Q: How does a nanobody grip greasy helical side chains while also satisfying the charged groups and bare backbone beside them? That is the problem posed by this site on a Streptomyces protein containing a sigma factor 70 region 4 type 2 domain.

The target sequence is: MRNESRYIQYARARSLAPGAARGVVDSVLRALVDDWPRIIMSDRPASEAWRILTRRVAAARNSPPFRDDRGTDAVHRALEGQEADVFLLRYRMSLSLEETADLMGLEVPAVTVALRKGMSDLLDPQ

The starting nanobody is: EVQLVESGGGVVQPGGSLRLSCVASRIDYNIQIAAWYRQTPGNQRDWLATIFGDGSTNYADSVKGRFTVSRDNAKNTVYLQMNSLRPEDTALYYCRDVLTGYWGQGTLVTVSS

Structure prediction before any mutation:
């Protein structure tokens, strides 16, 4: 699957240890295979896949005893999840606007809006 | 753990110049989006300027034209060049890595006649 390496990079950027990141992504890919007929018939299959990934990564970050809080991700503290993900993909992973949109199942204008809205909040010294 | 270290603060006369530096404590740590702030007693930190990995920049109106942010990616260092300094620029100056939220400890700039 073309997106596997980017899913692993995302999980690593969300502070999961290498083994945890690989395990979470393997579980996501298994879920996509198991639910493939429903996913491919949905309005936005990429958005469905992204939702599954982000939910499982979030769950893994909060699971004792495997939680790794080192390298705390300020974008997810300061921004709502989808906006934070756009910043992570765009700036931590160096994806283009188009690559970010494709991976998340968004349109490019939505990615641009998220960047504009989120930058003011990220720069807040709080 | 990574720490940002500001340097270059000091005492200057009005109209003078200073160059501040910000470097990460680890050579293998890259500052993706850097920002400079300043703080006076009893106030929150004020944003001054941002620089992105590609070198693009944004400035607060209060410093536009007088301050320049730049970076040297080979040295993992971010700079703030401050020109035409005024007494109102007296403050603690902080560097921040915007994506991780790490702050430096601050460097004091005093502009006095």

A: All structures and binding outcomes here come from evaluating modelled interfaces, not from measurement. Numbering is sequential along each chain, with no antibody scheme. Every swap is in the binder and is made on the current lead, initially the starting design.

Q: CDR1's Q32 grazes target Y91, while CDR3's L99 rests on that ring and shares a backbone hydrogen bond with target A74. After Q32L+L99G, how well does the binder bind?

A: Far less well, by prediction, with no reliable pose. Glycine probably sacrifices packing and loosens the loop, though the two swaps are not separated.

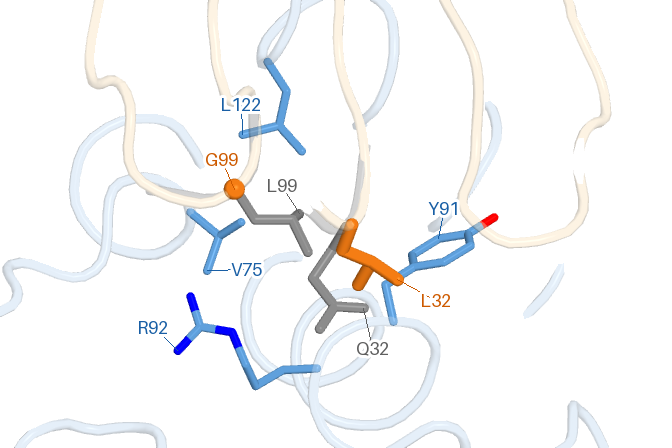
Q32L+L99G laid onto the earlier design's pose near target V75, Y91, R92 and L122, with old side chains gray, new ones orange and target residues blue. Dashes in these pictures mark polar contacts in a single prediction; only those that persist from model to model count as bonds in the text.

Q: CDR3's V98 lies against target L122 and L123, and L99 against target Y91. Does V98P+L99A gain or lose predicted affinity?

A: It loses heavily, and its placement is uncertain. Alanine has little reach and proline constrains the backbone, so either could undermine the loop's fit.

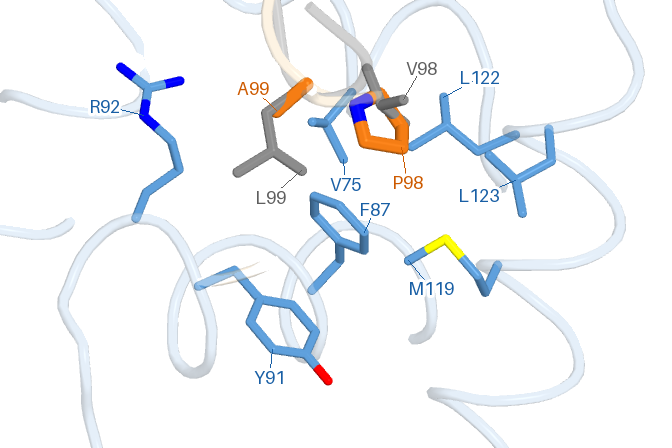
V98P+L99A with target Y91, L122 and L123.

Q: CDR2's F52 leans on target Y91 and M119. Say whether F52E is expected to attach better.

A: Yes, it is, and it becomes the current lead. E52 still lies against target Y91 and now hydrogen-bonds to it, while binder I33 picks up target M119 and L99 picks up target V75. Tyrosine's hydroxyl plausibly rewards a polar partner, which phenylalanine cannot be.

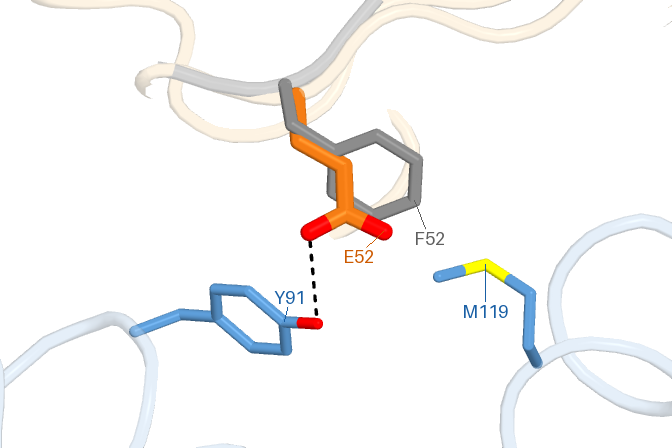
F52E with target Y91 and M119.

Q: CDR1's A35 brushes target L123, and CDR3's R96 hydrogen-bonds to the backbone of target L122 and D124. Can A35L+R96K out-bind the current lead?

A: No, it is predicted to fall far short, without a dependable pose. Leucine may crowd a tight spot, and lysine offers fewer hydrogen-bond donors than arginine.

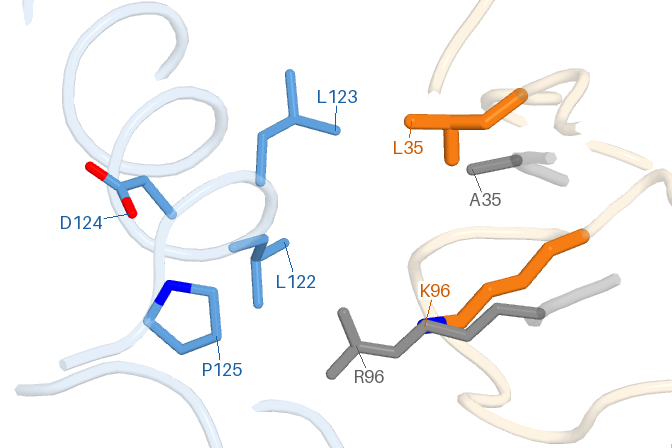
A35L+R96K with target L122, L123 and D124.

Q: R96 holds that backbone, and L99 touches target V75 and Y91. How well does R96Y+L99W bind?

A: Probably much less well, and no convincing complex emerges. Two large rings may fit poorly where slimmer, flexible chains sat.

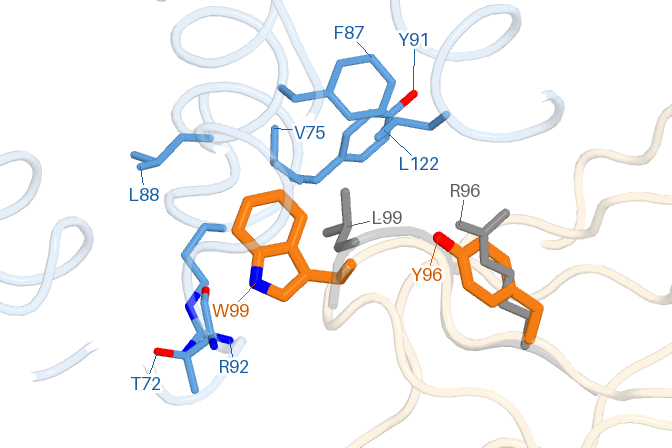
R96Y+L99W with target V75, Y91 and L122.

Q: Explain whether R96S+V98I gains or loses affinity, given R96's backbone bonds and V98's contact with target L122 and L123.

A: The computed loss is large, and the pose is unresolved. Serine is probably too short to reach the target backbone, but isoleucine's share is unknown.

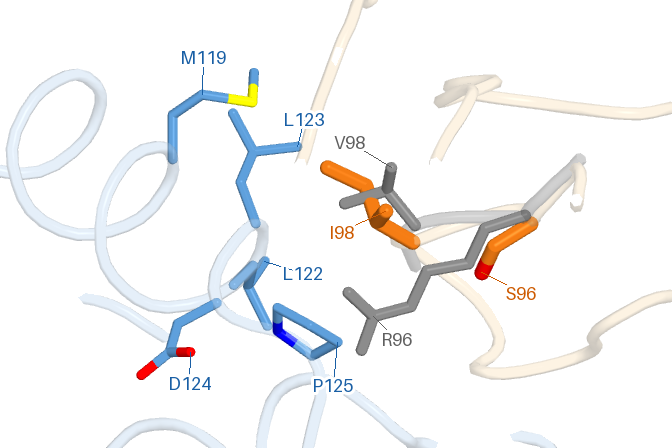
R96S+V98I with target L122, L123 and D124.

Q: R96K+L99M changes the residue bonded to target L122 and D124 and the one touching target V75 and Y91. Does it attach better?

A: No, about as before in the prediction, so the current lead stays. K96 bonds only to target L122, while M99 adds target F87. Binder V98 loses target L123, and framework W103 loses target P125. Methionine's reach may offset a weaker backbone grip. Since lysine is tolerated here, suspicion for the earlier collapse leans toward A35L.

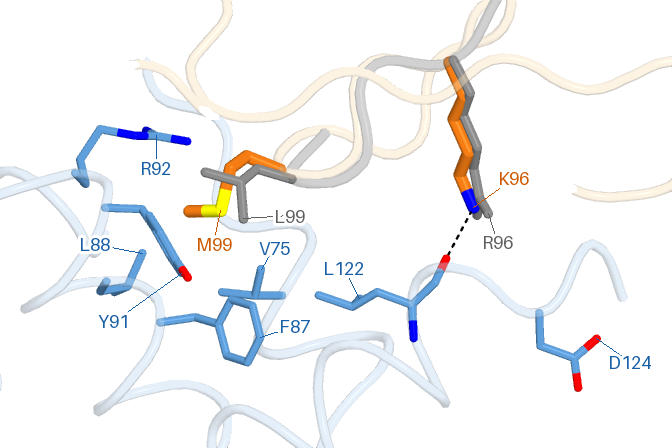
R96K+L99M with target V75, F87, Y91, L122 and D124.

Q: Q32 skims target Y91 and R92, CDR1's I33 contacts target Y91 and M119, and E52 bonds to target Y91. Can Q32R+I33V+E52R beat the current lead?

A: No, its predicted binding is far weaker, with no trustworthy pose. Added positive charge near target R92 may be repelled, and valine offers less packing surface.

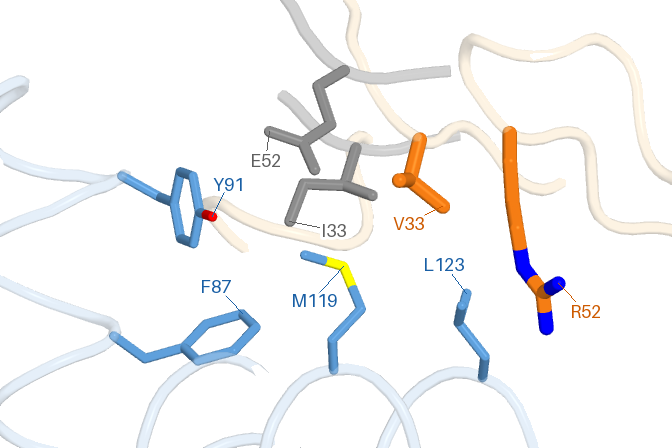
I33V and E52R with target F87, Y91 and M119.

Q: R96 grips the target backbone while V98 covers target L122 and L123. After R96F+V98L, how does binding look?

A: Probably far worse, with no settled arrangement. Phenylalanine's ring cannot donate hydrogen bonds, a likely cost, and leucine's different branching may add another.

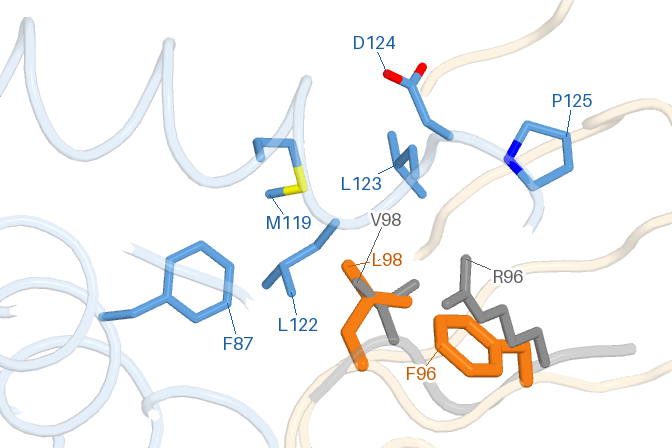
R96F+V98L with target L122, L123 and D124.

Q: V98 meets the target's two leucines, and L99 meets target V75 and Y91. Does V98I+L99D gain or lose affinity?

A: It loses a great deal in the model. I98 keeps both leucines, and D99 forms a salt bridge with target R92 but gives up the hydrophobic contacts. A charge pair apparently cannot replace that packing.

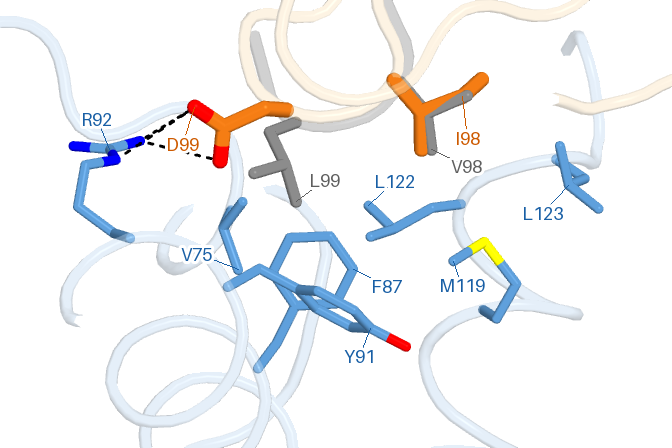
V98I+L99D with target V75, Y91, R92, L122 and L123.

Q: Q32 is at the fringe of target Y91 and R92, R96 bonds to target backbone, and L99 touches target V75 and Y91. Does Q32L+R96W+L99F attach better?

A: No, it is expected to attach far less well, and its position is undetermined. Paired rings at 96 and 99 again seem ill suited, though no swap is isolated.

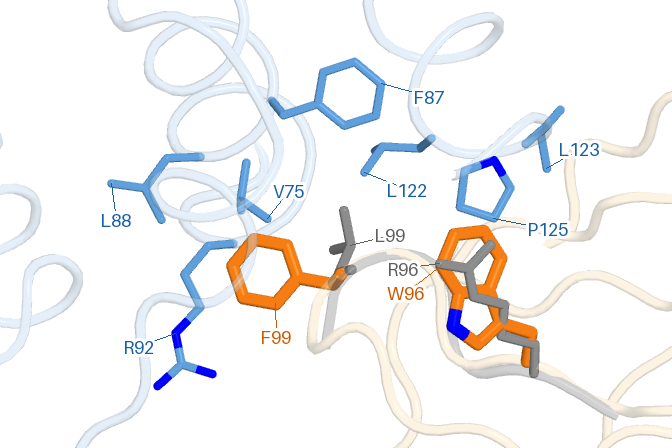
R96W and L99F with target V75, F87, L122 and L123.

Q: Can L99V alone, shortening the chain that touches target V75 and Y91, out-bind the current lead?

A: No, it falls far short in the prediction. V99 contacts target Y91 and R92 but misses V75. This single swap suggests that the position needs reach as well as hydrophobicity.

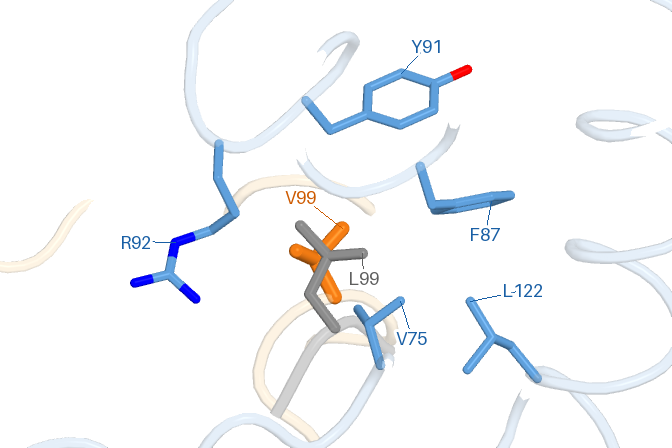
L99V with target V75, Y91 and R92.

Q: Q32 grazes target Y91 and R92, L99 lies on target V75 and Y91, and CDR3's T100 brushes target A74 and R92. How well does Q32L+L99M+T100D bind?

A: Probably better than before, and it is now the current lead. L32 rests against target R92, M99 spans target V75, F87, Y91 and R92, and D100 forms a salt bridge with that arginine. An acid at 100 plausibly adds charge pairing without sacrificing packing at 99, but the credit cannot be divided.

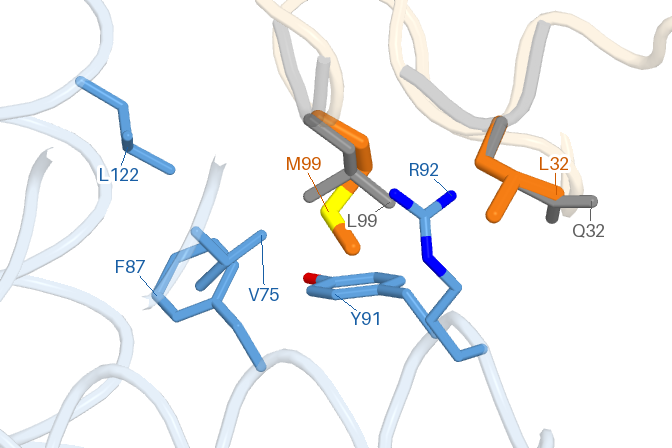
Q32L and L99M with target V75, F87, Y91 and R92.

Q: D100 pairs with target R92. Explain whether D100Y gains or loses affinity.

A: It loses predicted affinity. Y100 touches target T72 and R92 and hydrogen-bonds to the arginine, but these neutral contacts seem worth less than the salt bridge.

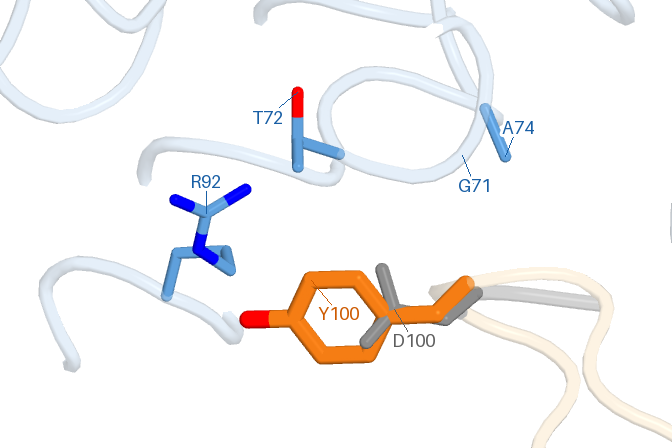
D100Y with target T72 and R92.

Q: V98 sits on target L122 and L123, while CDR3's Y102 has no lasting target contact. Does V98I+Y102L attach better?

A: Yes, in the model, and both swaps carry forward. I98 touches the same leucines, and L102 still makes no consistent contact. Binder R96 gains a bond to target L123's backbone, and M99 a backbone hydrogen bond to target R92. Isoleucine may fill the space better, but L102 could act indirectly. The earlier V98I mutants probably suffered from their other swaps.

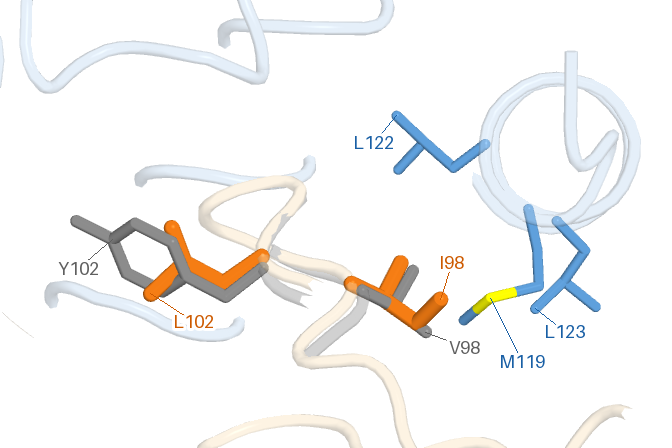
V98I+Y102L with target M119, L122 and L123.

Q: L32 now lies against target Y91 and R92, and CDR3's G101 just reaches target A74. Can L32E+G101Q out-bind the current lead?

A: Yes, it is predicted to, and it takes over. E32 keeps target Y91 and forms a salt bridge with R92. Q101 rests on target A74 and bonds to target L122's backbone. M99 adds target L88 but loses its backbone bond to the arginine. Both new side chains find polar partners, so either may drive the gain.

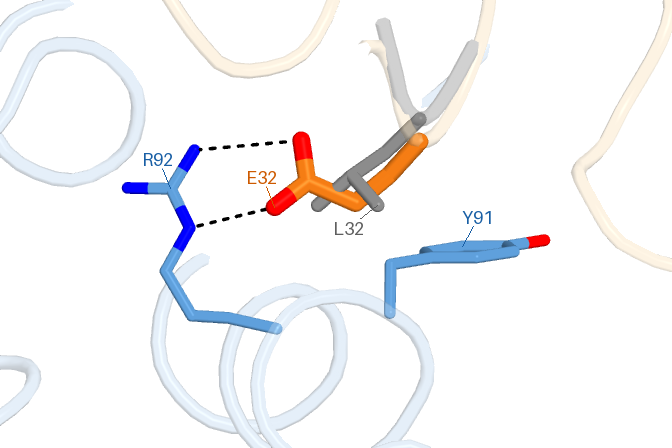
L32E with target Y91 and R92.

Q: E52 hydrogen-bonds to target Y91, and I98 covers target L122 and L123. After E52T+I98P, how well does the binder bind?

A: Probably less well. T52 touches target Y91 without the bond, P98 keeps only target L122, and binder Q101 loses both its contacts. Gains elsewhere, including a salt bridge from binder D54 to target R90, apparently do not compensate. Proline may reshape the loop, though threonine's shorter reach could also matter.

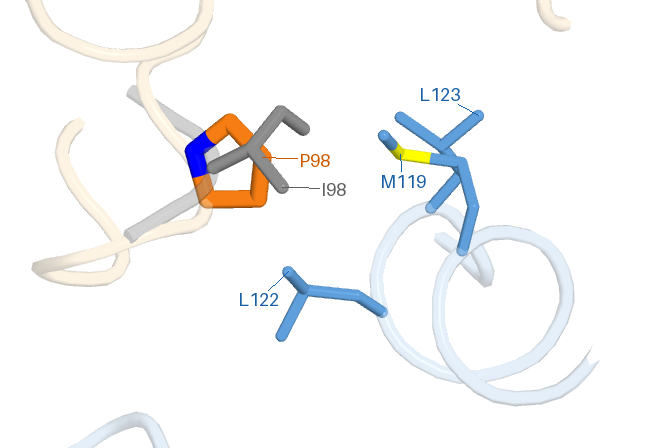
I98P with target M119, L122 and L123.

Q: I33 contacts target F87, Y91 and M119, M99 spans target V75, F87, L88, Y91 and R92, and D100 pairs with that arginine. Does I33Y+M99F+D100F gain or lose affinity?

A: The predicted loss is severe, and no credible pose remains. Three rings may overcrowd the interface, and phenylalanine at 100 cannot form the salt bridge.

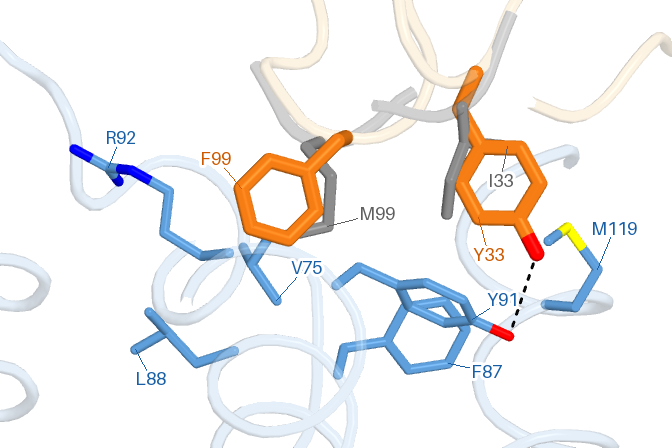
I33Y and M99F with target V75, F87, Y91 and M119.

Q: Say whether I33F alone, at the residue touching target F87, Y91 and M119, attaches better.

A: No, it is expected to attach less well. F33 keeps target Y91 and M119 but loses F87. Binder E32 shifts its packing from target Y91 to R92, and binder T50 meets target L123. A flat ring probably fits here less neatly than isoleucine.

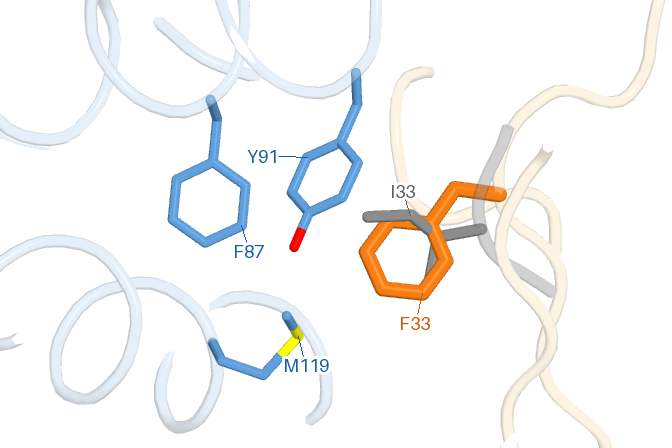
I33F with target F87, Y91 and M119.

Q: Which design comes out best overall?

A: The lead reached with L32E+G101Q. Relative to the start it carries Q32E+F52E+V98I+L99M+T100D+G101Q+Y102L, and it is predicted to bind far better, with a confidently modelled interface.

Its sequence is: EVQLVESGGGVVQPGGSLRLSCVASRIDYNIEIAAWYRQTPGNQRDWLATIEGDGSTNYADSVKGRFTVSRDNAKNTVYLQMNSLRPEDTALYYCRDIMDQLWGQGTLVTVSS

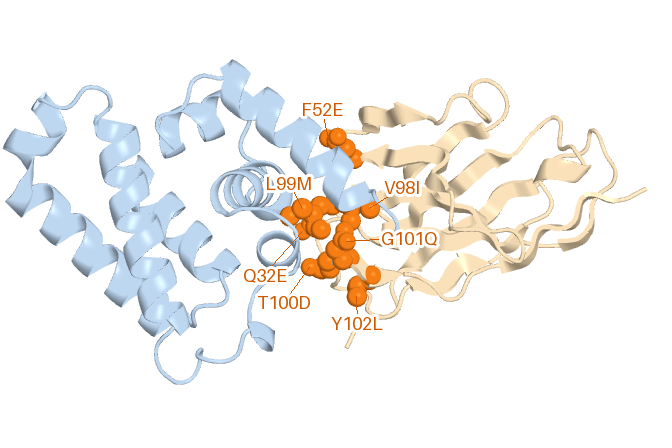
The whole final complex, with the target pale blue, the binder pale orange and side chains that differ from the start as orange spheres.

Q: What does this target want from a binder?

A: The predictions favor aliphatic packing surrounded by well-placed polar groups. Binder 99 suits a long, flexible methionine reaching target V75, F87, L88, Y91 and R92. Isoleucines at binder 33 and 98 cover target F87, Y91, M119, L122 and L123.

Around that core, they favor acids at binder 32 and 100 for target R92, and glutamate at 52 for target Y91. Binder R96 and Q101 hydrogen-bond to the target backbone, the arginine spanning L122 to D124. The framework contributes too, with binder Y37, W47 and W103 meeting target L123 or P125, and Q44 bonding to target Q126.

The predictions disfavor shortening or charging binder 99 and placing rings at 33 or 100. On the less certain evidence of combined swaps, they also argue against rings at 96 or 99, serine at 96, proline at 98, bulk at 35, and positive charge at 32 or 52.